Engineer: The target is a bacterial universal stress protein, and the binder is a 74-residue minibinder.

Target sequence: MIKIEKILFPTDFSACSKHALKYALDIAVERGAKLYILHVIPKINVPVGTGGLTFPVSKLYEDMENEAKKNIYRLVPKRFMEKIQVENIIIRGTPFQEINKAAQKYDIDLITIATHGRTGLSHAILGSTAERVVRTAPCPVLCVRYRER

Starting binder: MKIKDISFSEKGNLRLKLEDEDGKEFIAEIFKEDGLQFLKLEFENGDEIHLFSKDGKYRFEDVEKFKIKYPLKQ

Predicted structure:
Amino acid sequence: MIKIEKILFPTDFSACSKHALKYALDIAVERGAKLYILHVIPKINVPVGTGGLTFPVSKLYEDMENEAKKNIYRLVPKRFMEKIQVENIIIRGTPFQEINKAAQKYDIDLITIATHGRTGLSHAILGSTAERVVRTAPCPVLCVRYRER
Amino acid sequence: MKIKDISFSEKGNLRLKLEDEDGKEFIAEIFKEDGLQFLKLEFENGDEIHLFSKDGKYRFEDVEKFKIKYPLKQ
């Protein structure tokens, strides 16, 4: 019997990800599981040269963190907050690495993730982040594909 | 969980038409693509979910283990 007590839901706040959230919430309610919502702010690499010096990197990170805090706070409908425990996590890093680290740190039983991120334009079965997570995750991964008709 | 139909995909994979306890029908298939093996569920609303295990092995009874349903209840 597979116990699902802790679910990790990585999100980039895309439409694909918000669609996948519906599955994460349903499973969490059905199992009485705690839901960990993770957003990874990607590291910004400033190219060596003149072009990378036109914007202060610290201000850019601050703006991304503030937007992430706003988006993650409003992500879960309030009716679910009464039914399940939710913990929100915002961290800087490489998405698949931070997802796998969180899965180990919190002893996650299931990762639920969208197959594609913000672009959603890839014809591959999985986007790059989802594929890396599937191949390296310490626990089962449920990928949700949004299918346009 | 009830089996409503048994068929084969164009790739020769066994496909089961299943009915969950709420009467909702869906398709389940053990699928291999791009070096990945997964349990694929296709729902009537057009959604697909792909379930990957740590040991790389799924069986059709794993659909019940996860109690995967449409998220349309809520």
């Amino acid at each position: 019997m597979i116990k699902i007590e802790k679910i990790l839901f990585p999100t980039d706040f895309s439409a694909c990800s918000k669609h996948a959230l519906k599955y994460a919430l349903d499973i969490a309610v059905e199992r009485g599981a705690k839901l960990y919502i993770l957003h990874v702010i990607p590291k910004i690499n400033v190219p060596v040269g003149t072009g990378g010096l036109t914007f202060p990197v610290s201000k850019l990170y601050e703006d991304m963190e503030n937007e992430a805090k706003k988006n993650i706070y409003r992500l879960v409908p309030k009716r679910f907050m009464e039914k399940i425990q939710v913990e929100n996590i915002i961290i800087r890093g490489t998405p698949f690495q931070e997802i796998n680290k969180a899965a180990q740190k919190y002893d996650i039983d299931l990762i639920t993730i969208a197959t594609h991120g913000r672009t959603g334009l890839s014809h591959a079965i999985l986007g790059s982040t989802a594929e890396r997570v599937v191949r390296t995750a310490p626990c089962p991964v449920l990928c949700v594909r949004y299918r346009e008709r | 969980m009830k089996i409503k139909d048994i068929s084969f995909s164009e790739k020769g994979n066994l496909r089961l038409k299943l009915e969950d306890e709420d009467g909702k029908e869906f398709i389940a298939e053990i699928f291999k693509e791009d070096g990945l093996q997964f349990l694929k569920l296709e729902f009537e609303n057009g959604d697909e979910i792909h379930l990957f295990s740590k040991d790389g092995k799924y069986r059709f009874e794993d659909v019940e283990k996860f109690k995967i349903k449409y998220p349309l209840k809520q």

What is the site like?

Analyst: It centres on the target's strand from V141 to R145, flanked by helix residues such as H19, Y23 and R135 and loop residues such as I125 and P140. The binder lays a strand alongside it. Every structure and change in binding here comes from computation, not measurement.

Engineer: The binder's D47 hydrogen-bonds to the target's H19 and Y23, and F66 rests against I2, I4 and P140. E33 grazes I125, and Y70 has no lasting contact. What would you anticipate from E33->R, D47->P, F66->P and Y70->I?

Analyst: A predicted decline, with no reliable docking. Proline may disrupt the strand at 47 and the helix at 66, though no substitution is isolated. The starting design remains the baseline.

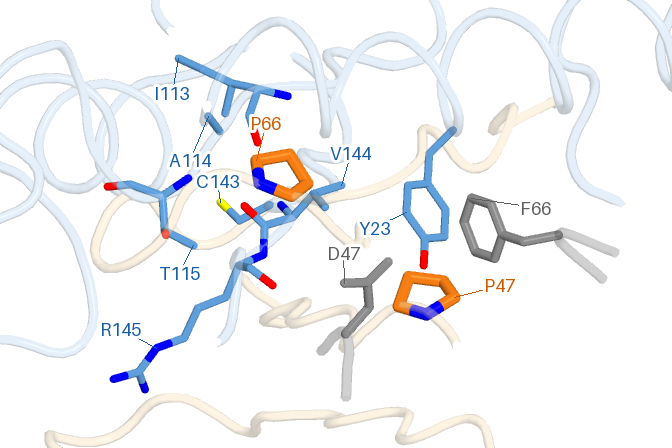
F66->P and D47->P overlaid on the earlier pose near target Y23 and C143 to R145, with old side chains gray, new ones orange and target residues blue. The close-ups each come from a single predicted structure, whose polar contacts are dashed; the text follows the consensus of the predictions, so the two can differ.

Engineer: The binder's I49 touches Y23 and L142, L51 touches L142, and K65 meets I2 and R31. Do I49->V, L51->V, K65->Q and Y70->M improve binding?

Analyst: Yes, predicted binding goes up, and this mutant becomes the baseline. V49 adds target V144 to its partners, V51 only brushes V141, Q65 keeps the old contacts, and M70 skims Y23. Valine favors strands and may fit well at 49, but the credit is shared.

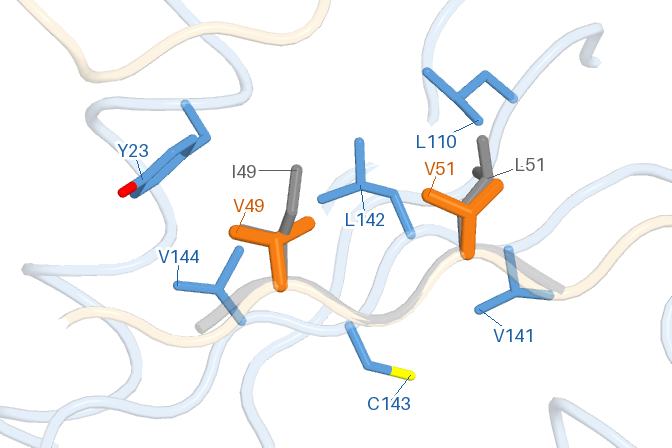
I49->V and L51->V beside target Y23 and V141 to V144.

Engineer: The binder's L36 lies against R135, and F38 lightly meets I125. How do L36->E and F38->L affect recognition?

Analyst: Predicted recognition suffers badly, leaving no dependable pose. Glutamate could in principle pair with arginine, but this patch may need nonpolar cover, which both substitutions reduce.

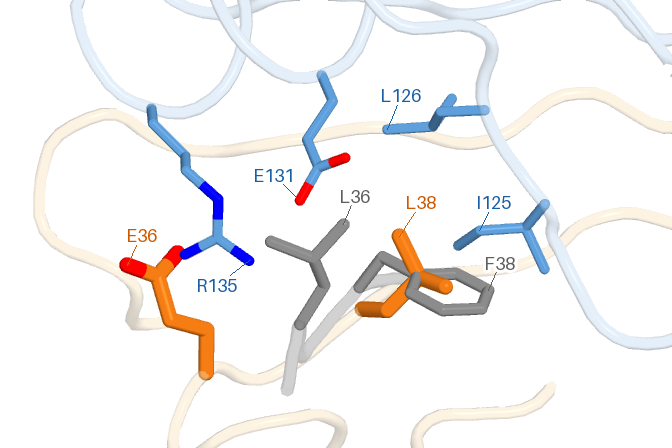
L36->E and F38->L overlaid on the earlier pose near target I125, L126, E131 and R135.

Engineer: The binder's K54 touches P138 and C139, and K67 forms a salt bridge with E30. M70 skims Y23, and Q74 skims R79. Your verdict on K54->W, K67->E, M70->Q and Q74->E?

Analyst: A hindrance, by prediction. W54 shifts to C139 and P140, while Q70 and E74 stay marginal. E67 gains a salt bridge with target R31 but sits near the like charge of E30, a repulsion that may contribute.

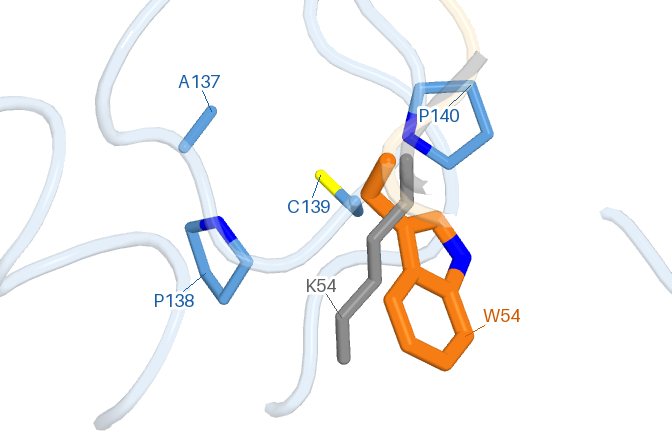
K54->W beside target A137 to P140.

Engineer: The binder's K69, in a loop, only grazes Y23. What consequence does K69->L have?

Analyst: Modelled binding becomes weaker. L69 reaches target I27, and some other contacts form, but F43 loses Y23, V49 loses V144 and F66 loses I4. The leucine seems to unsettle the fit elsewhere.

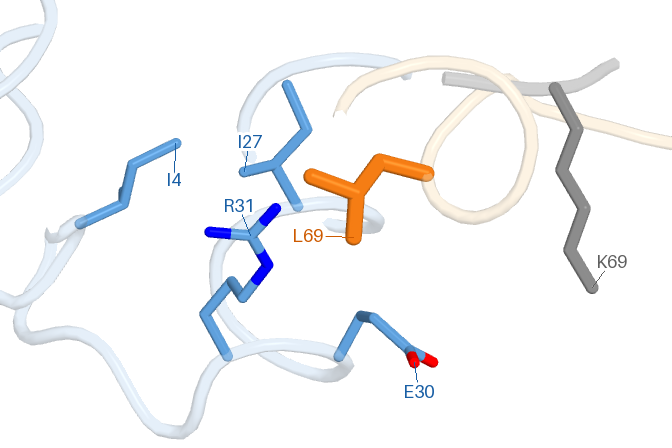
K69->L near target I4, I27, E30 and R31, with the old binder overlaid on the new pose.

Engineer: The binder's F38 brushes I125, and V49 nestles among Y23, L142 and V144. What is the effect of F38->W and V49->S?

Analyst: Negative, and strongly so in the prediction, which finds no trustworthy pose. Serine puts a small polar group in a greasy patch, and tryptophan may crowd its surroundings. Either could be responsible.

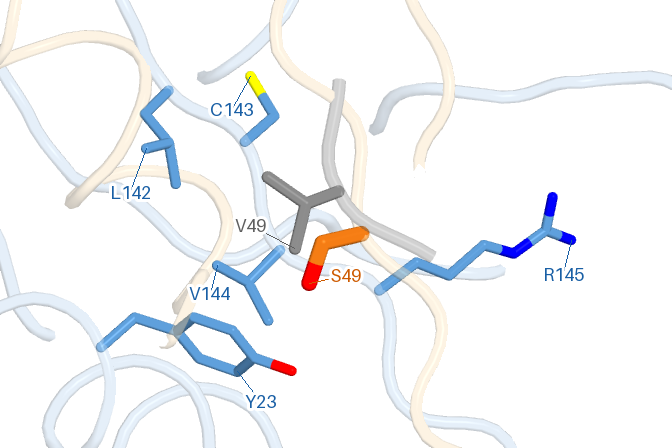
V49->S overlaid on the earlier pose near target Y23 and L142 to R145.

Engineer: The binder's H50 pairs backbone to backbone with C143, and V51 just reaches V141. What do you expect from H50->M and V51->L?

Analyst: A predicted improvement, and both enter the baseline. M50 keeps the pairing and adds side-chain contact with C143, the restored L51 regains L142, and binder E48 gains a salt bridge with R145. Together, the two nonpolar side chains probably cover the target's strand better.

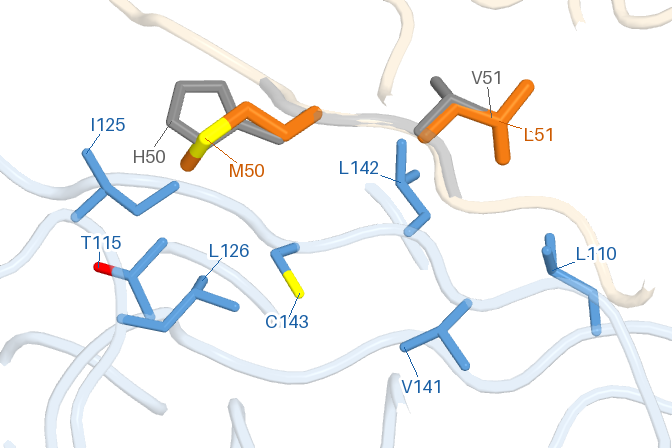
H50->M and V51->L beside target I125, L126 and V141 to C143.

Engineer: The binder's D34 has a backbone hydrogen bond with R135, L51 and I68 both touch L142, and K54 touches P138. Do D34->Y, L51->Y, K54->M and I68->Y make it bind better?

Analyst: No, it is predicted to bind far worse, with no convincing placement. Two tyrosines may be too bulky around target L142, although the other substitutions could matter too.

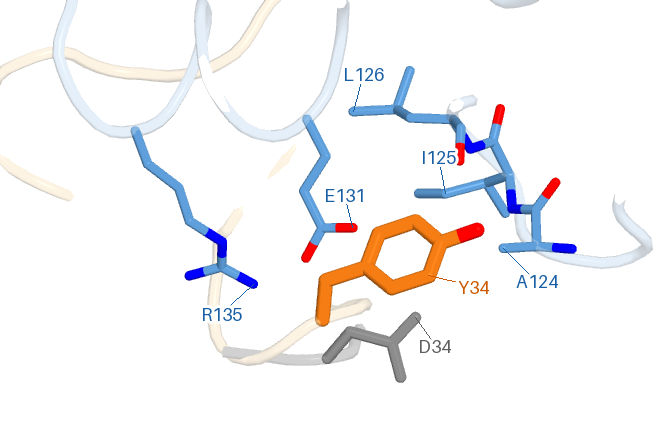
D34->Y overlaid on the earlier pose near target I125, L126, E131 and R135.

Engineer: The binder's G35 grazes R135, M50 pairs with C143, K54 meets P138, and F66 contacts I2, P140 and R31. How does recognition respond to G35->M, M50->P, K54->Q and F66->R?

Analyst: It suffers greatly in the model, and the pose becomes uncertain. Proline lacks the backbone NH used in strand pairing, and arginine brings charge to a largely nonpolar patch. Both are plausible causes.

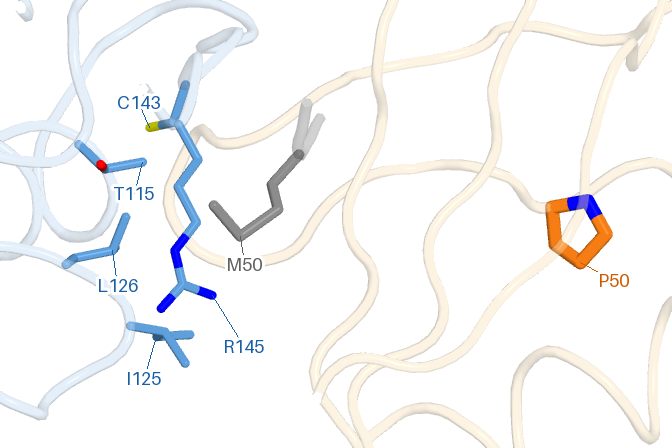
M50->P overlaid on the earlier pose near target I125, L126, C143 and R145.

Engineer: The binder's S53, just past the pairing strand, hardly reaches P140. Is S53->K a help, a hindrance or neither?

Analyst: A predicted help, and it joins the baseline. K53 lies against target P140, although Q65 slips off I2. No salt bridge appears, so lysine's long hydrocarbon stem probably provides the benefit.

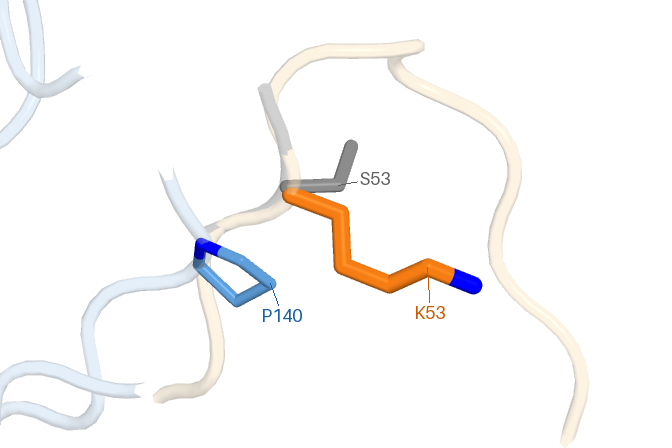
S53->K beside target P140.

Engineer: The binder's D47 both hydrogen-bonds to and rests against H19 and Y23. What follows from D47->L alone?

Analyst: Computed binding becomes much weaker, with no credible pose. Leucine is similar in size, but its side chain cannot accept hydrogen bonds, so those polar links look important.

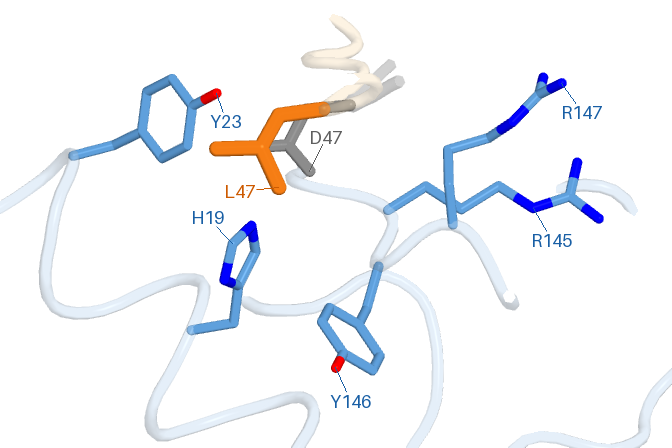
D47->L overlaid on the earlier pose near target H19, Y23 and R145 to R147.

Engineer: The binder's K73 grazes R79. What is the effect of K73->N together with D47->L, at that H19 and Y23 contact?

Analyst: Strongly negative, as predicted, and again the docking is unreliable. D47->L does this unaided, and K73->N offers no evident rescue.

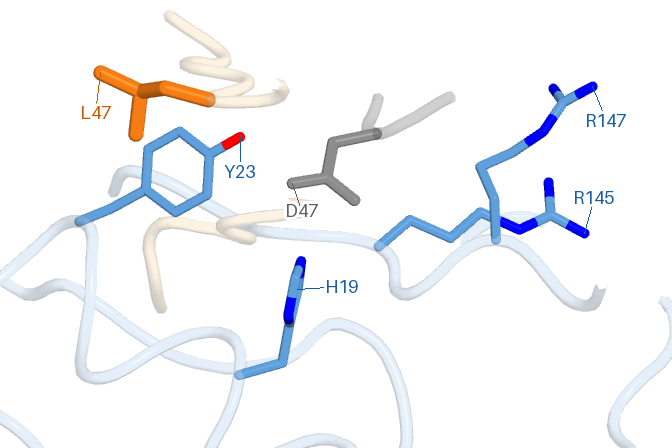
D47->L overlaid on the earlier pose near target H19, Y23, R145 and R147.

Engineer: What would you anticipate from K73->N alone, changing only that light touch on R79?

Analyst: Essentially no predicted change, so the baseline stays. N73 has no lasting contact, Q65 regains I2, and binder N45 loses a backbone hydrogen bond with R149. The touch on R79 seems dispensable.

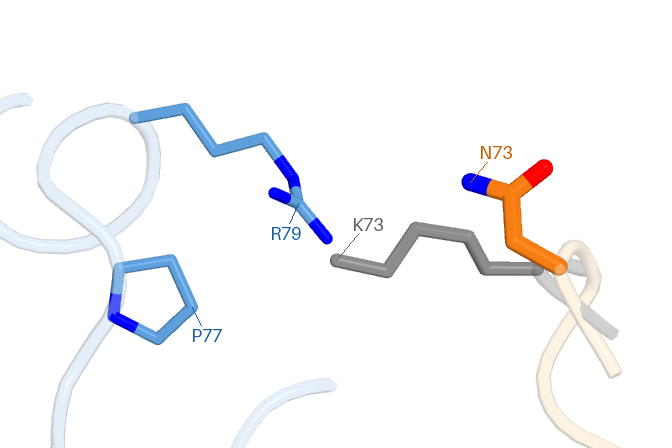
K73->N near target P77 and R79.

Engineer: With the binder's K69 skimming Y23 and K73 skimming R79, does K69->L plus K73->N improve binding?

Analyst: No, predicted binding is far worse. Neither new residue holds a contact, and binder F66 loses I4, L110 and P140. Both mutants with L69 disturb F66, which points to the leucine, though the contacts don't show how it acts.

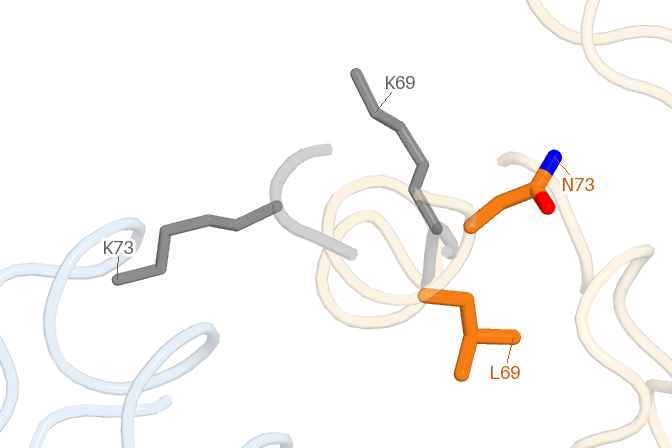
K69->L and K73->N, with the old binder overlaid on the new pose and no target residue close enough to draw.

Engineer: The binder's E44 has no regular partner, D47 bonds to H19 and Y23, V49 touches Y23, L142 and V144, and I68 touches L142. How do E44->P, D47->L, V49->I and I68->K affect recognition?

Analyst: Predicted recognition suffers severely, with no clear pose. D47->L could account for that by itself, so this says little about the others.

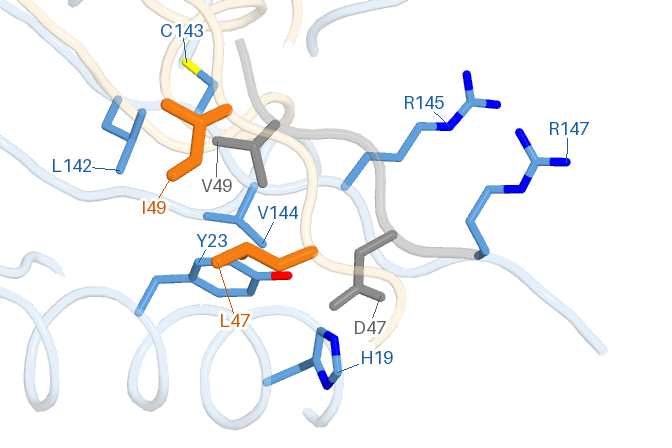
D47->L and V49->I overlaid on the earlier pose near target H19, Y23 and L142 to R145.

Engineer: The binder's E21 and E44 sit in loops without steady target contact. Your verdict on E21->D and E44->P: help or hindrance?

Analyst: Neither, really, in the prediction, and the baseline stands. Both positions stay clear of the target, while Q65 regains I2. Proline appears tolerable in this loop.

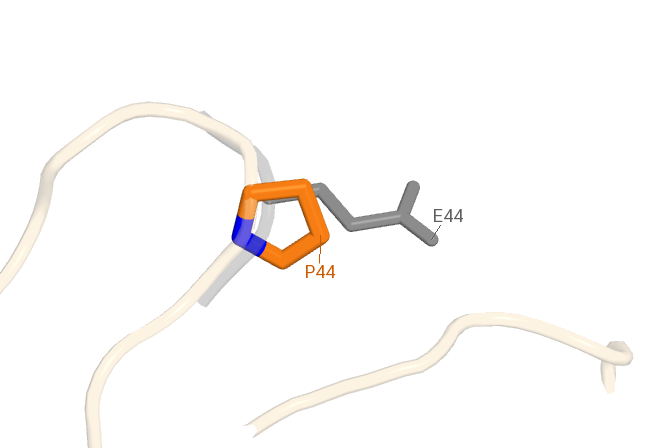
E44->P, with no target residue close enough to draw.

Engineer: The binder's D34 now only brushes R135, N45 has its backbone hydrogen bond with R149, E64 has no steady partner, and P71 lies against K22 and Y23. What consequence do D34->A, N45->L, E64->G and P71->K have?

Analyst: Modelled binding becomes far weaker, and the pose is unresolved. Glycine may loosen the binder's helix, and lysine at 71 may repel target K22, but the causes can't be separated.

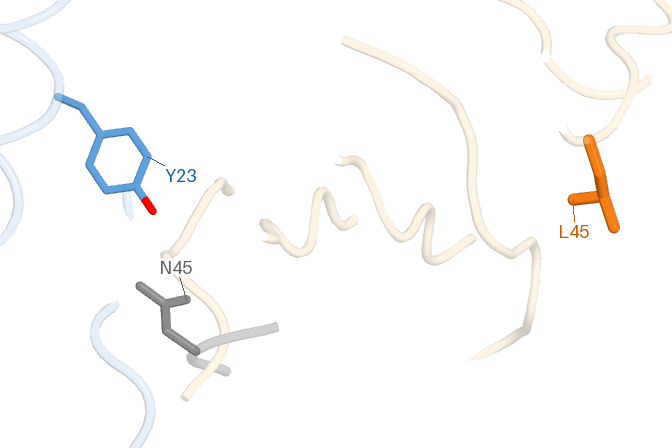
N45->L overlaid on the earlier pose near target Y23.

Engineer: Which design is best overall?

Analyst: The baseline carrying I49->V, H50->M, S53->K, K65->Q and Y70->M, with position 51 back to leucine. It is predicted to bind far better than the start, with a confidently modelled interface.

Final binder: MKIKDISFSEKGNLRLKLEDEDGKEFIAEIFKEDGLQFLKLEFENGDEVMLFKKDGKYRFEDVEQFKIKMPLKQ

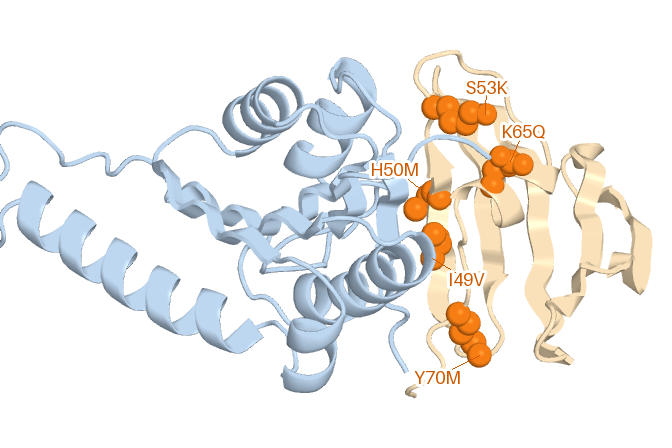
The whole final complex, with the target pale blue, the binder pale orange and side chains that differ from the start as orange spheres.

Engineer: So what does this target want from a binder?

Analyst: The predictions favor a strand whose backbone at 48, 50 and 52 pairs with the target's R145, C143 and V141. Nonpolar V49, M50, L51 and F52 cover that strand and its neighbors, with L36 and F38 against R135 and I125, F66 against I2, I4, L110 and P140, and I68 against L142.

At the edges, they favor aspartate at 47 for H19 and Y23, glutamate at 48 for R145 and R147, and a long side chain such as lysine at 53 for P140. The clearest things to avoid are leucine at 47 or 69. Evidence from combined substitutions also argues, less firmly, against proline in the pairing strand, polar or much bulkier residues in the nonpolar patches, and negative charge beside target E30.